TIGR02265 family protein: notes on a two-helix minibinder and its interface

The target is a TIGR02265 family protein from Myxococcus sp. MxC21-1, and the sequence used here may be only one domain of it. The binder is a minibinder of 63 residues. All structures and binding outcomes on this page are computed predictions; nothing here has been measured.

Target sequence: MTLLYRAADALEPLLGPEDAVFHACGEKDVTRFSTGPGMLIFGIISRGDPQKLFAGAQMGYGAAVSYGSRDYVPTGPTSGTLHMRRDMLPPAYHEGILTGALKVLGLQGTARATPRGIDSADYDIQWA

Starting design: SREEVERKLRELQRQFNREMNEVIRKKGEMSKEEFEMKIMAIGIKYILKGKLLTLMEMYYELQ

Predicted structure:
């Protein structure tokens, strides 16, 4: 975490506020793994449906990360909320991942973090 | 160095592709739900492994 924040600080003069740096990083990470076999994640498994993608991500997070919790709840036909607890990554990074995932699906949308503590946030996701 | 960061990112991509292809090869040995969970887990794992390297990549791209 400390090294990650120091790297982000070095980029701030070039990319703007620290949140913008982390957002861009999240989008780039998602894009990096969305080609080749990664197309299965976004094309075949989700079938272009963000509800399926984010519900699947909840399950995948449980298998990939041994700490914290991630609970996804659909809130409408084109919206949902991701509840993340005991996650020390910057909320803006997760906003970037979620926004990037929507872009890979060819959709326009937003992900907005509401901090719930030092290690927790709710992410309201909406797409068109 | 810039070259070292780029090399490490290419290696990370190759590792990702190998893990994904191995699970795809075993698709017939598991349920649809198990397959989808494993594929998603690999995606999340590699996205998170890449974050520091991605920040370093962004730094060098703006020099």

The starting design lays two helices against a largely helical, mostly nonpolar surface. Its first helix runs along one edge of the site: Leu9 sits on the target's Arg32, Leu12, Gln13 and Phe16 on the target's Phe33, and Asn17, Met20 and Ile24 on the stretch from the target's Pro37 to Ile41. The second helix makes most of the contacts. Near its start, Met37, Met40, Ala41 and Ile44 fit among the target's Ile41, Leu53, Gly56, Ala57, Gly60 and Ala63. Further along, Lys51, Leu55, Met58 and Leu62 follow a nonpolar strip that includes the target's Leu4, Leu11, Leu15 and Cys25. Between these greasy regions lies a polar patch, where Thr54 hydrogen-bonds to the target's Asp29 and Arg32, Glu57 forms salt bridges with the target's Lys28 and Arg32, and Glu61 forms one with the target's Lys28. The backbone of Ile47 also hydrogen-bonds to the target's Tyr93.

The first round puts tyrosine in place of Asn21, on the outer part of helix 1, where the asparagine only grazes the target's Pro37. Against the running best, which is still the starting design, this replacement likely ties on predicted binding, so the starting design stays. Tyr21 now rests firmly against the target's Pro37, as an aromatic ring often does with proline. One extra contact at the edge is perhaps too little to shift the prediction alone.

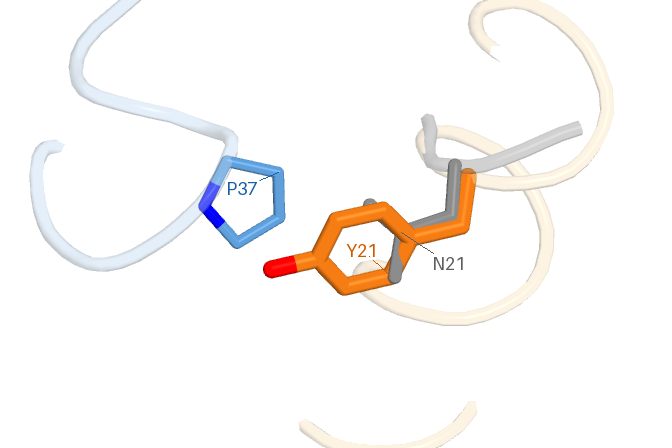
Close-up of tyrosine in place of Asn21, with the old side chain in gray, the new one in orange and the target's Pro37 in blue. These views use one predicted model apiece and draw its polar contacts as dashes; the text counts only contacts that most of the models share.

The next round places alanine at Thr54, in the polar patch. The threonine touches the target's Cys25, Lys28 and Asp29 and hydrogen-bonds to the target's Asp29 and Arg32. Binding to the target is what is examined for this variant, and the predicted result is a plain loss relative to the running best, which is kept. Ala54 has only faint contact with the target's Cys25, Lys28 and Arg32, and both hydrogen bonds are gone. Because this is a single replacement, the loss can be tied to position 54; the likely reason is that alanine has no polar group to offer the charged pair.

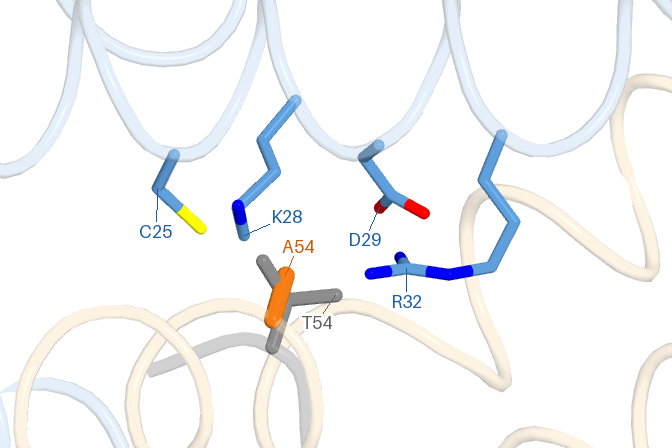
Close-up of alanine in place of Thr54, with the target's Cys25, Lys28, Asp29 and Arg32.

Two replacements on helix 1 come together in this round: isoleucine for Leu9, which lies on the target's Arg32, and leucine for Phe16, which covers the target's Phe33 and Gly38. Summary for the pair: a large predicted setback, and the running best is unchanged. Ile9 keeps its contact with the target's Arg32. Leu16 keeps the target's Phe33 but loses Gly38, and on helix 2 the backbone hydrogen bond from Ile47 to the target's Tyr93 disappears. Losing an aromatic ring beside the target's Phe33 may be part of the cost, though the pair can't be separated here.

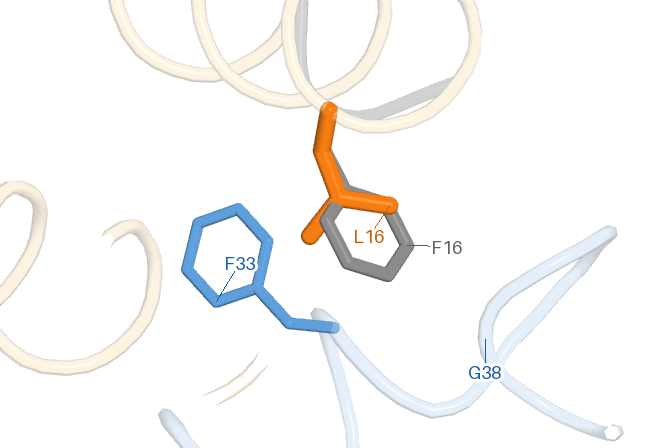
Close-up of leucine in place of Phe16, with the target's Phe33 and Gly38.

This round changes three helix 2 positions: glutamine for Ile39, which touches the target's Ile41 and Ile45; alanine for Tyr46, which lies on the target's Phe33; and isoleucine for Glu61, which pairs with the target's Lys28. Once all three are in the sequence, predicted affinity is much lower, and the starting design remains the running best. Gln39 keeps only the target's Ile45, Ala46 still reaches the target's Phe33, and Ile61 loses the salt bridge. A polar group placed among isoleucines and a lost charge pair both plausibly hurt, but their shares are unknown.

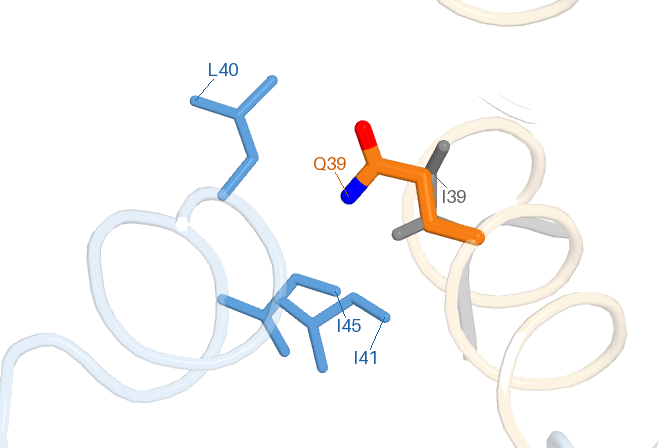
Close-up of glutamine in place of Ile39, with the target's Leu40, Ile41 and Ile45.

Threonine for Leu12 and aspartate for Ile44 form the next pair. Leu12 rests on the target's Phe33, while Ile44 is buried against the target's Ala57, Gly60, Tyr61 and Ala64. When both are introduced into the running best, predicted binding declines sharply, and the pair is dropped. The model doesn't settle on a reliable placement for this variant, so its new contacts can't be read. A negative charge in the nonpolar pocket around position 44 is a likely problem, with the threonine's part left open.

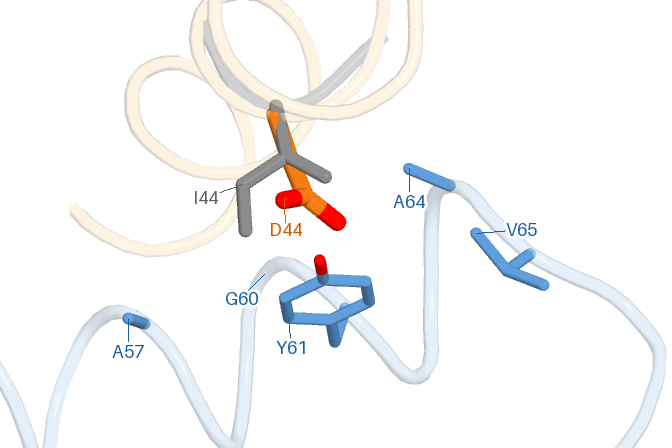
Close-up of aspartate in place of Ile44, the variant laid onto the earlier design's pose, with the target's Ala57, Gly60, Tyr61, Ala64 and Val65.

Three replacements arrive together here: tyrosine for Leu9, on the target's Arg32; leucine for Phe16, on the target's Phe33 and Gly38; and isoleucine for Leu52, on the target's Leu3 and Leu4. Against the running best, the trio likely loses on binding, by a large predicted margin, and isn't carried forward. Tyr9 actually gains, with a hydrogen bond to the target's Arg32 and a new contact with Phe33. Leu16 again loses the target's Gly38, Ile52 keeps only the target's Leu4, and Ile47 again loses its backbone hydrogen bond to the target's Tyr93. The gains at position 9 evidently don't make up for the rest, though which change does the damage isn't shown.

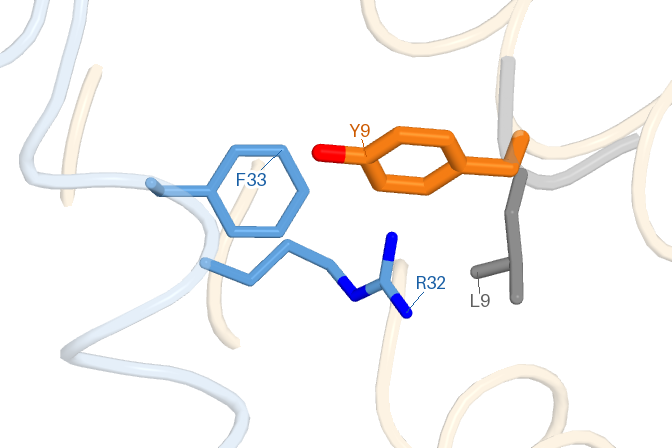
Close-up of tyrosine in place of Leu9, with the target's Arg32 and Phe33.

The following round combines glutamate for Lys32, which has no lasting target contact; phenylalanine for Met40, set among the target's Ile41, Leu53, Gly56 and Ala57; and methionine for Lys51, beside the target's Leu4, Leu89 and Tyr93. Binding to the target is what is examined for the triple variant, and the result is a plain predicted gain, making it the new running best. Phe40 adds the target's Ile45 and Met51 adds Phe22, while Ile44 gives up Ala57 and Gly60. Both new side chains suit nonpolar surroundings, which probably helps, but the credit can't be divided among the three.

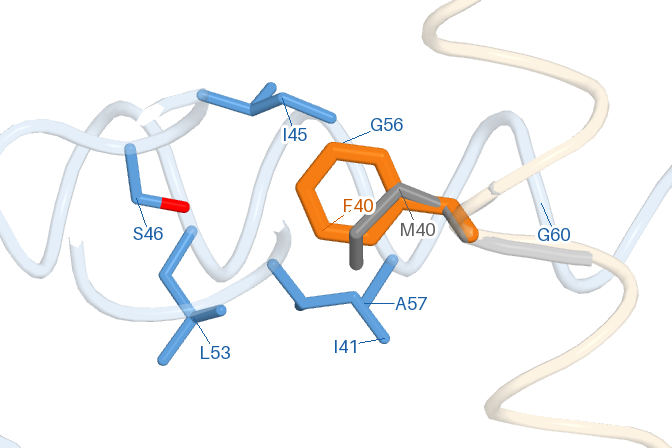
Close-up of phenylalanine in place of Met40, with the target's Ile41, Ile45, Ser46, Leu53, Gly56, Ala57 and Gly60.

Building on that design, this round sets arginine at Phe35, which touches the target's Leu40; phenylalanine at Ile47, on the target's Asp29, Val30 and Ile97; and phenylalanine at Leu55, on the target's Leu4 and Cys25. Summary for the three: a large predicted setback, with the running best kept. Arg35 hardly meets the target's Leu40. Phe47 holds its old contacts and adds the target's Phe33, and Phe55 adds Val21 and Phe22. More contacts clearly don't guarantee a better prediction; swapping a nonpolar ring for a charge at position 35 is one plausible cost.

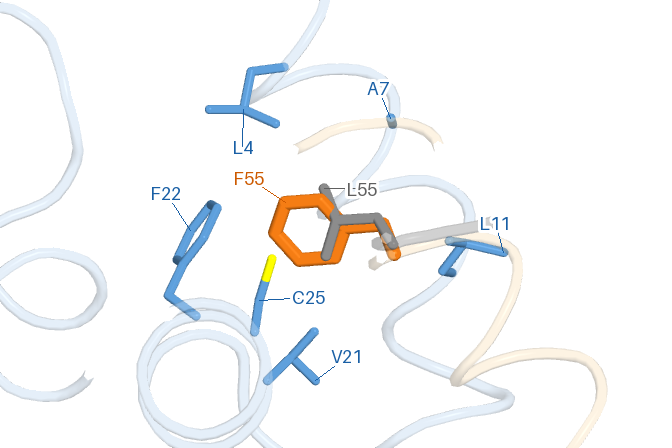
Close-up of phenylalanine in place of Leu55, with the target's Leu4, Ala7, Leu11, Val21, Phe22 and Cys25.

Alanine for Met37 and methionine for Leu55 are tried together. Met37 covers the target's Met59 and Ala63, and Leu55 sits on the target's Leu4 and Cys25. Once both are in the sequence, affinity is predicted to be lower, and the running best stands. Ala37 comes close only to the target's Gly60, while Met55 spreads over Leu4, Ala7, Ala8, Leu11, Phe22 and Cys25. The small alanine likely leaves the target's Met59 and Ala63 uncovered, though the methionine may contribute to the loss too.

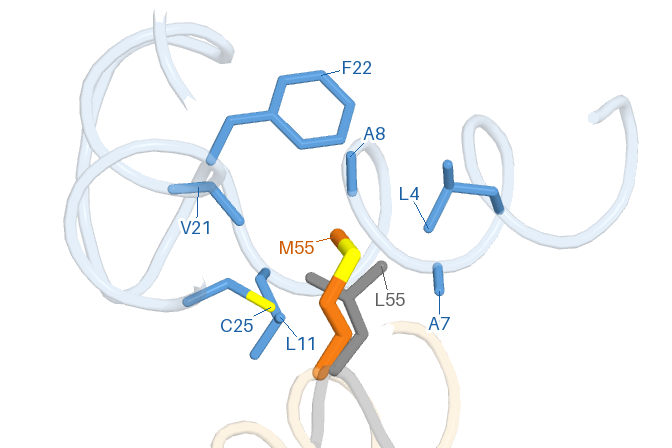
Close-up of methionine in place of Leu55, with the target's Leu4, Ala7, Ala8, Leu11, Val21, Phe22 and Cys25.

This round pairs isoleucine for Ala41, which nestles against the target's Gly60 and Ala63, with aspartate for Glu57, which bridges to the target's Lys28 and Arg32. When the two are introduced into the running best, predicted binding declines plainly, and neither is retained. Ile41 keeps both of its contacts, but neighboring Met37 and Ile44 each lose one. Asp57 has no steady contact at all. It carries the same charge on a shorter side chain, so reach is the likely trouble there; the isoleucine's effect remains unseparated.

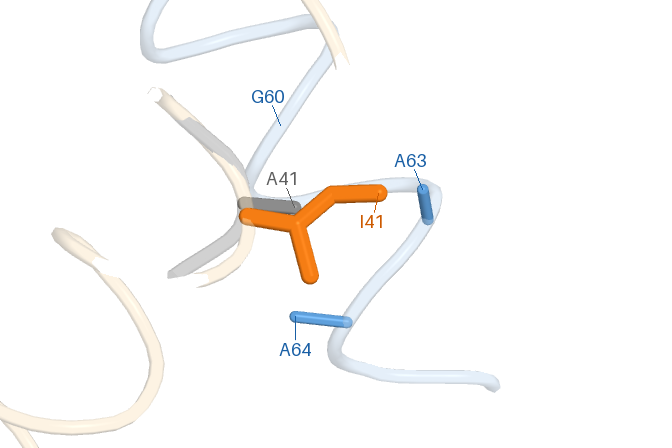
Close-up of isoleucine in place of Ala41, with the target's Gly60, Ala63 and Ala64.

Next come lysine for Met37, on the target's Met59 and Ala63; serine for Gly50, which just skims the target's Asp29; and alanine for Met51, on the target's Leu4, Phe22, Leu89 and Tyr93. Against the running best, the trio likely ties on predicted binding, so the running best doesn't change. Lys37 keeps both old contacts and Ser50 gains the target's Phe33, but Ala51 drops Phe22 and Leu89. Ile44 also regains the target's Ala57 and Gly60. A tie could hide gains and losses that cancel, the smaller alanine being a candidate for the losing side.

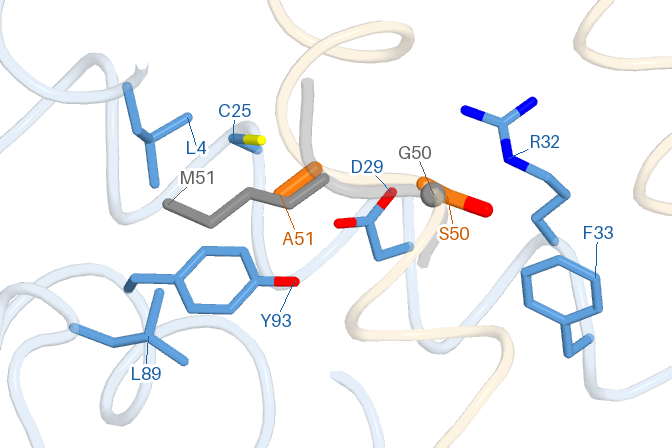
Close-up of alanine in place of Met51 and serine in place of Gly50, with the target's Leu4, Cys25, Asp29, Arg32, Phe33, Leu89 and Tyr93.

Tyrosine for Asn21 returns, now alongside glutamine for Met56. Asn21 only brushes the target's Pro37, and Met56 has no steady target contact. Binding to the target is what is examined for this double variant, and the result is a plain predicted gain over the running best, so both replacements are carried forward. Tyr21 again settles on the target's Pro37, while Gln56 touches nothing steadily. Since the tyrosine alone made no difference in the starting design, the gain may come from the glutamine, the combination or the changed background; the contacts don't say which.

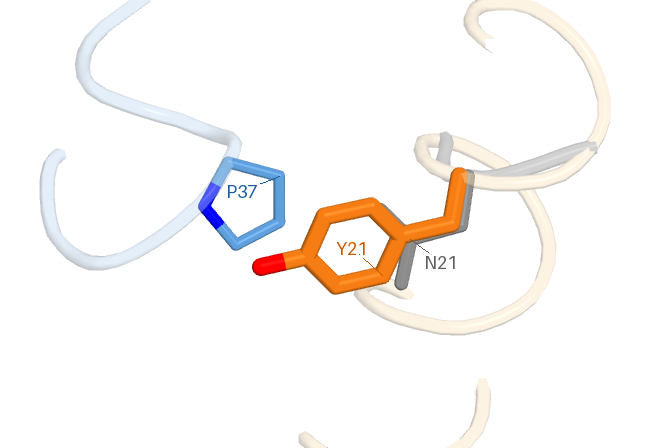
Close-up of tyrosine in place of Asn21, with the target's Pro37.

Here serine for Gly50 is tried alone. The glycine, midway along helix 2, has only a marginal contact with the target's Asp29. Summary for this replacement: a plain predicted improvement, and it joins the running best. Ser50 touches the target's Phe33, and Ile44 recovers the target's Ala57 and Gly60, while Leu12 lets go of Phe33. The benefit belongs to this one change, probably because serine supplies a small side chain where glycine has none.

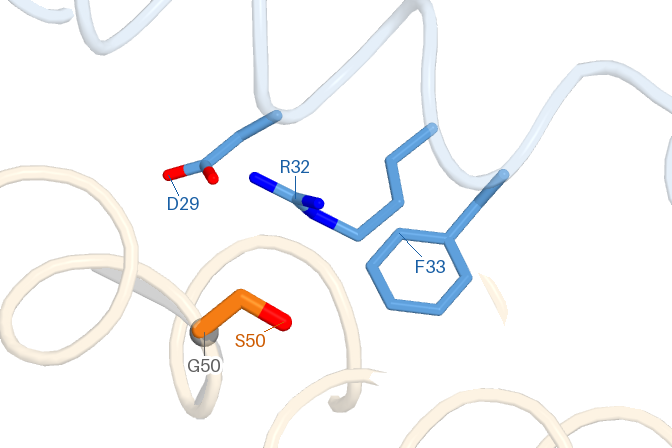
Close-up of serine in place of Gly50, with the target's Asp29, Arg32 and Phe33.

Isoleucine now replaces Leu48, which lies on the target's Tyr61. Once it is in the sequence, affinity is predicted to be about unchanged, and the running best keeps its leucine. Ile48 leaves the target's Tyr61 and touches Leu89 instead. One nonpolar contact is traded for another by side chains of equal size, which fits the flat result.

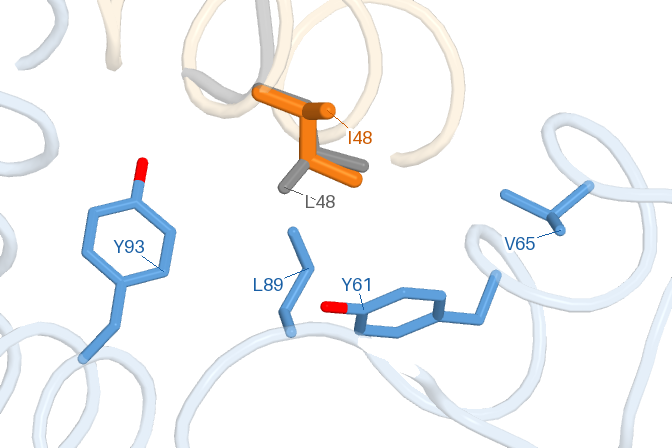
Close-up of isoleucine in place of Leu48, with the target's Tyr61, Val65, Leu89 and Tyr93.

Another single replacement follows: tyrosine for Leu52, which rests on the target's Leu4. When it is introduced into the running best, predicted binding holds steady, and the leucine stays. Tyr52 keeps the same contact with the target's Leu4 and adds no other. The larger aromatic side chain seems to be tolerated here without being rewarded.

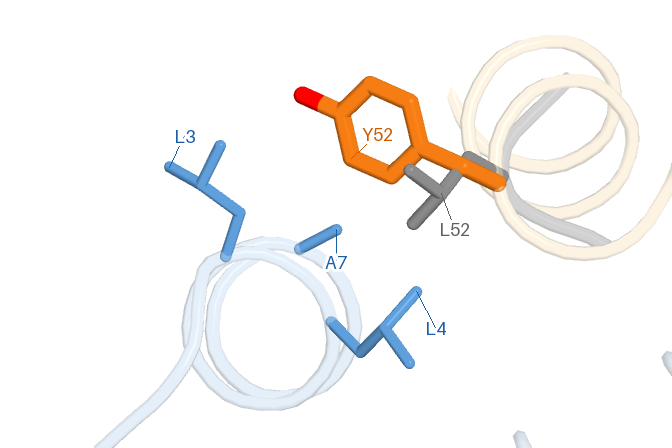
Close-up of tyrosine in place of Leu52, with the target's Leu3, Leu4 and Ala7.

Three helix 2 positions change at once in this round: tryptophan for Ile44, against the target's Ala57, Gly60, Tyr61 and Ala64; arginine for Tyr46, on the target's Phe33; and asparagine for Thr54, in the polar patch with the target's Cys25, Lys28, Asp29 and Arg32. Against the running best, the set likely loses on binding by a large predicted margin and is set aside. Trp44 gains a hydrogen bond to the backbone of the target's Ala57 but loses Ala64. Arg46 makes only weak contact with the target's Arg32 and Phe33. Asn54 keeps the hydrogen bonds to Asp29 and Arg32 but loses Cys25 and Lys28. Bringing an arginine close to the target's own Arg32 is a likely penalty, one of several possible here.

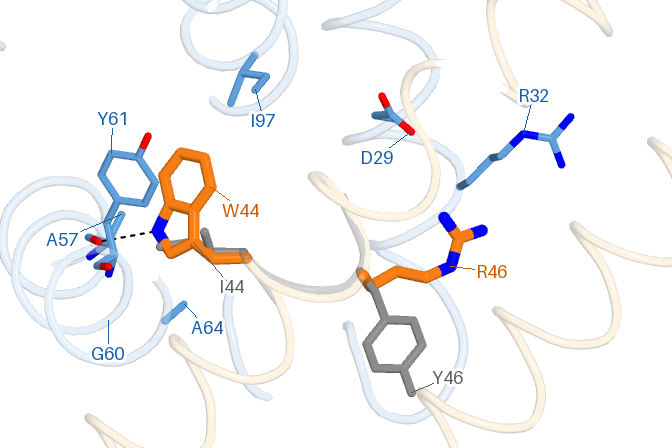
Close-up of tryptophan in place of Ile44 and arginine in place of Tyr46, with the target's Asp29, Arg32, Ala57, Gly60, Tyr61, Ala64 and Ile97.

The next pair is lysine for Phe35, on the target's Leu40, and methionine for Thr54, which holds the hydrogen bonds to the target's Asp29 and Arg32. Binding to the target is what is examined for this pair, and the result is a large predicted loss relative to the running best, which is retained. Lys35 has no steady target contact. Met54 touches Cys25, Lys28, Asp29 and Arg32 but forms no hydrogen bond. Bulk without polarity is probably a poor match for the charged patch, and the lysine may add its own cost.

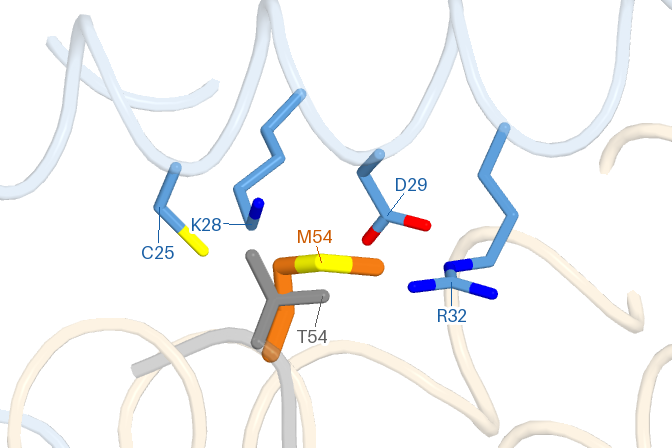
Close-up of methionine in place of Thr54, with the target's Cys25, Lys28, Asp29 and Arg32.

This round brings leucine for Ala41, against the target's Gly60 and Ala63; leucine for Ile47, on the target's Asp29, Val30 and Ile97; and isoleucine for Leu52, on the target's Leu4. Summary for the trio: a plain predicted setback, with no change to the running best. Leu47 keeps every contact, including the backbone hydrogen bond to the target's Tyr93. Leu41 trades Gly60 for Ala64, and Ile52 trades Leu4 for Leu3. Extra bulk at position 41 may crowd the small target residues there, but the three aren't separated.

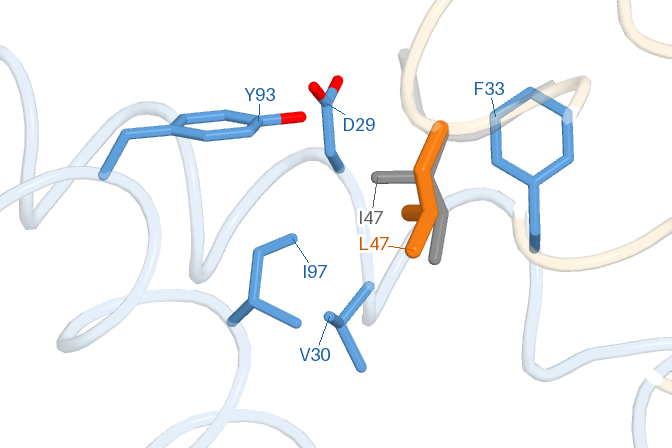
Close-up of leucine in place of Ile47, with the target's Asp29, Val30, Phe33, Tyr93 and Ile97.

Leucine for Phe16 comes back, paired with methionine for Ser50. Phe16 covers the target's Phe33 and Gly38, and Ser50 touches Phe33. Once both are in the sequence, affinity is predicted to be much lower, and the running best stands. Leu16 keeps Phe33 and swaps Gly38 for Pro37, while Met50 shifts to the target's Arg32. Contacts from Gln13, Met20 and Phe35 are lost as well. The missing aromatic ring is a plausible contributor, though the longer side chain at position 50 could be another.

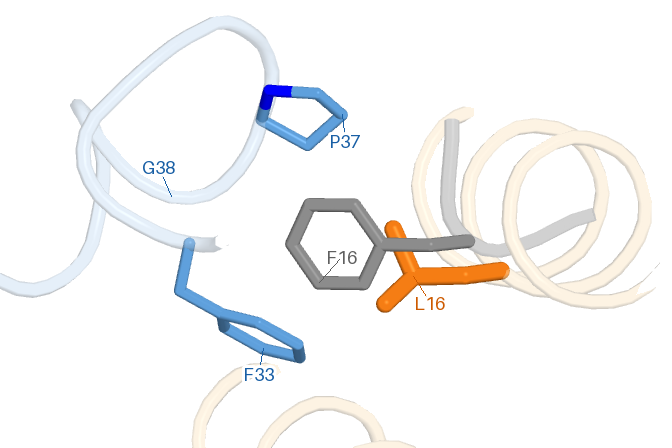
Close-up of leucine in place of Phe16, with the target's Phe33, Pro37 and Gly38.

The running best at this point is the overall best: the starting design with Tyr21, Glu32, Phe40, Ser50, Met51 and Gln56. It is predicted to bind far better than the start, and its modelled interface is confident.

Final design: SREEVERKLRELQRQFNREMYEVIRKKGEMSEEEFEMKIFAIGIKYILKSMLLTLQEMYYELQ

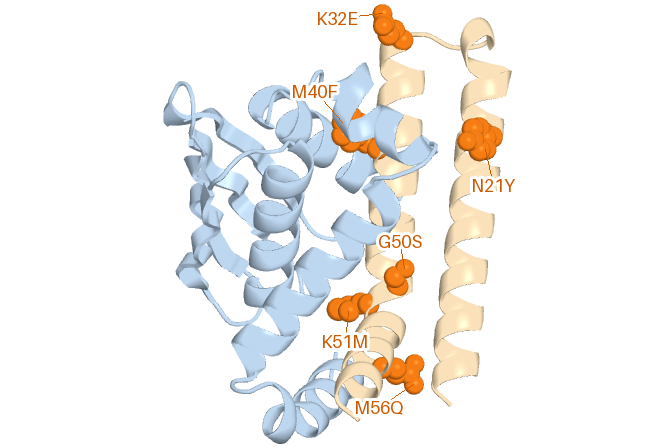
The whole final complex, with the target in pale blue, the binder in pale orange and the side chains that differ from the start as orange spheres.

What this target wants from a binder, as far as the predictions go, is a long nonpolar helix with a polar station in the middle and a second helix along the edge. The clearest lessons come from single replacements. Position 54 favors threonine, which combines hydrogen bonds to the target's Asp29 and Arg32 with a close fit; alanine loses on its own, and asparagine and methionine both appear in losing combinations. Position 50 favors serine over glycine, while methionine there is seen only in a losing pair. Positions 48 and 52 look forgiving, since isoleucine at 48 and tyrosine at 52 change little.

Other lessons carry more doubt because the edits came together. Phenylalanine at 40 and methionine at 51 belong to a winning set and suit their nonpolar surroundings. Position 16 seems to want its phenylalanine, as leucine appears in three rounds with large predicted losses, never alone. Position 35 also seems to want an aromatic, since arginine and lysine both feature in heavy losses. Position 44 is best kept as isoleucine, with aspartate and tryptophan both in losing sets, and position 41 is best kept small. Glutamate at 57, and probably at 61, answers the positive charge of the target's Lys28, with Arg32 also in reach of 57. Tyrosine at 21 is a reasonable partner for the target's Pro37, though its benefit is unproven even in the model.

The predictions therefore favor keeping charge out of the nonpolar pockets, keeping polar groups opposite the target's Lys28, Asp29 and Arg32, and not judging a replacement by its number of contacts alone.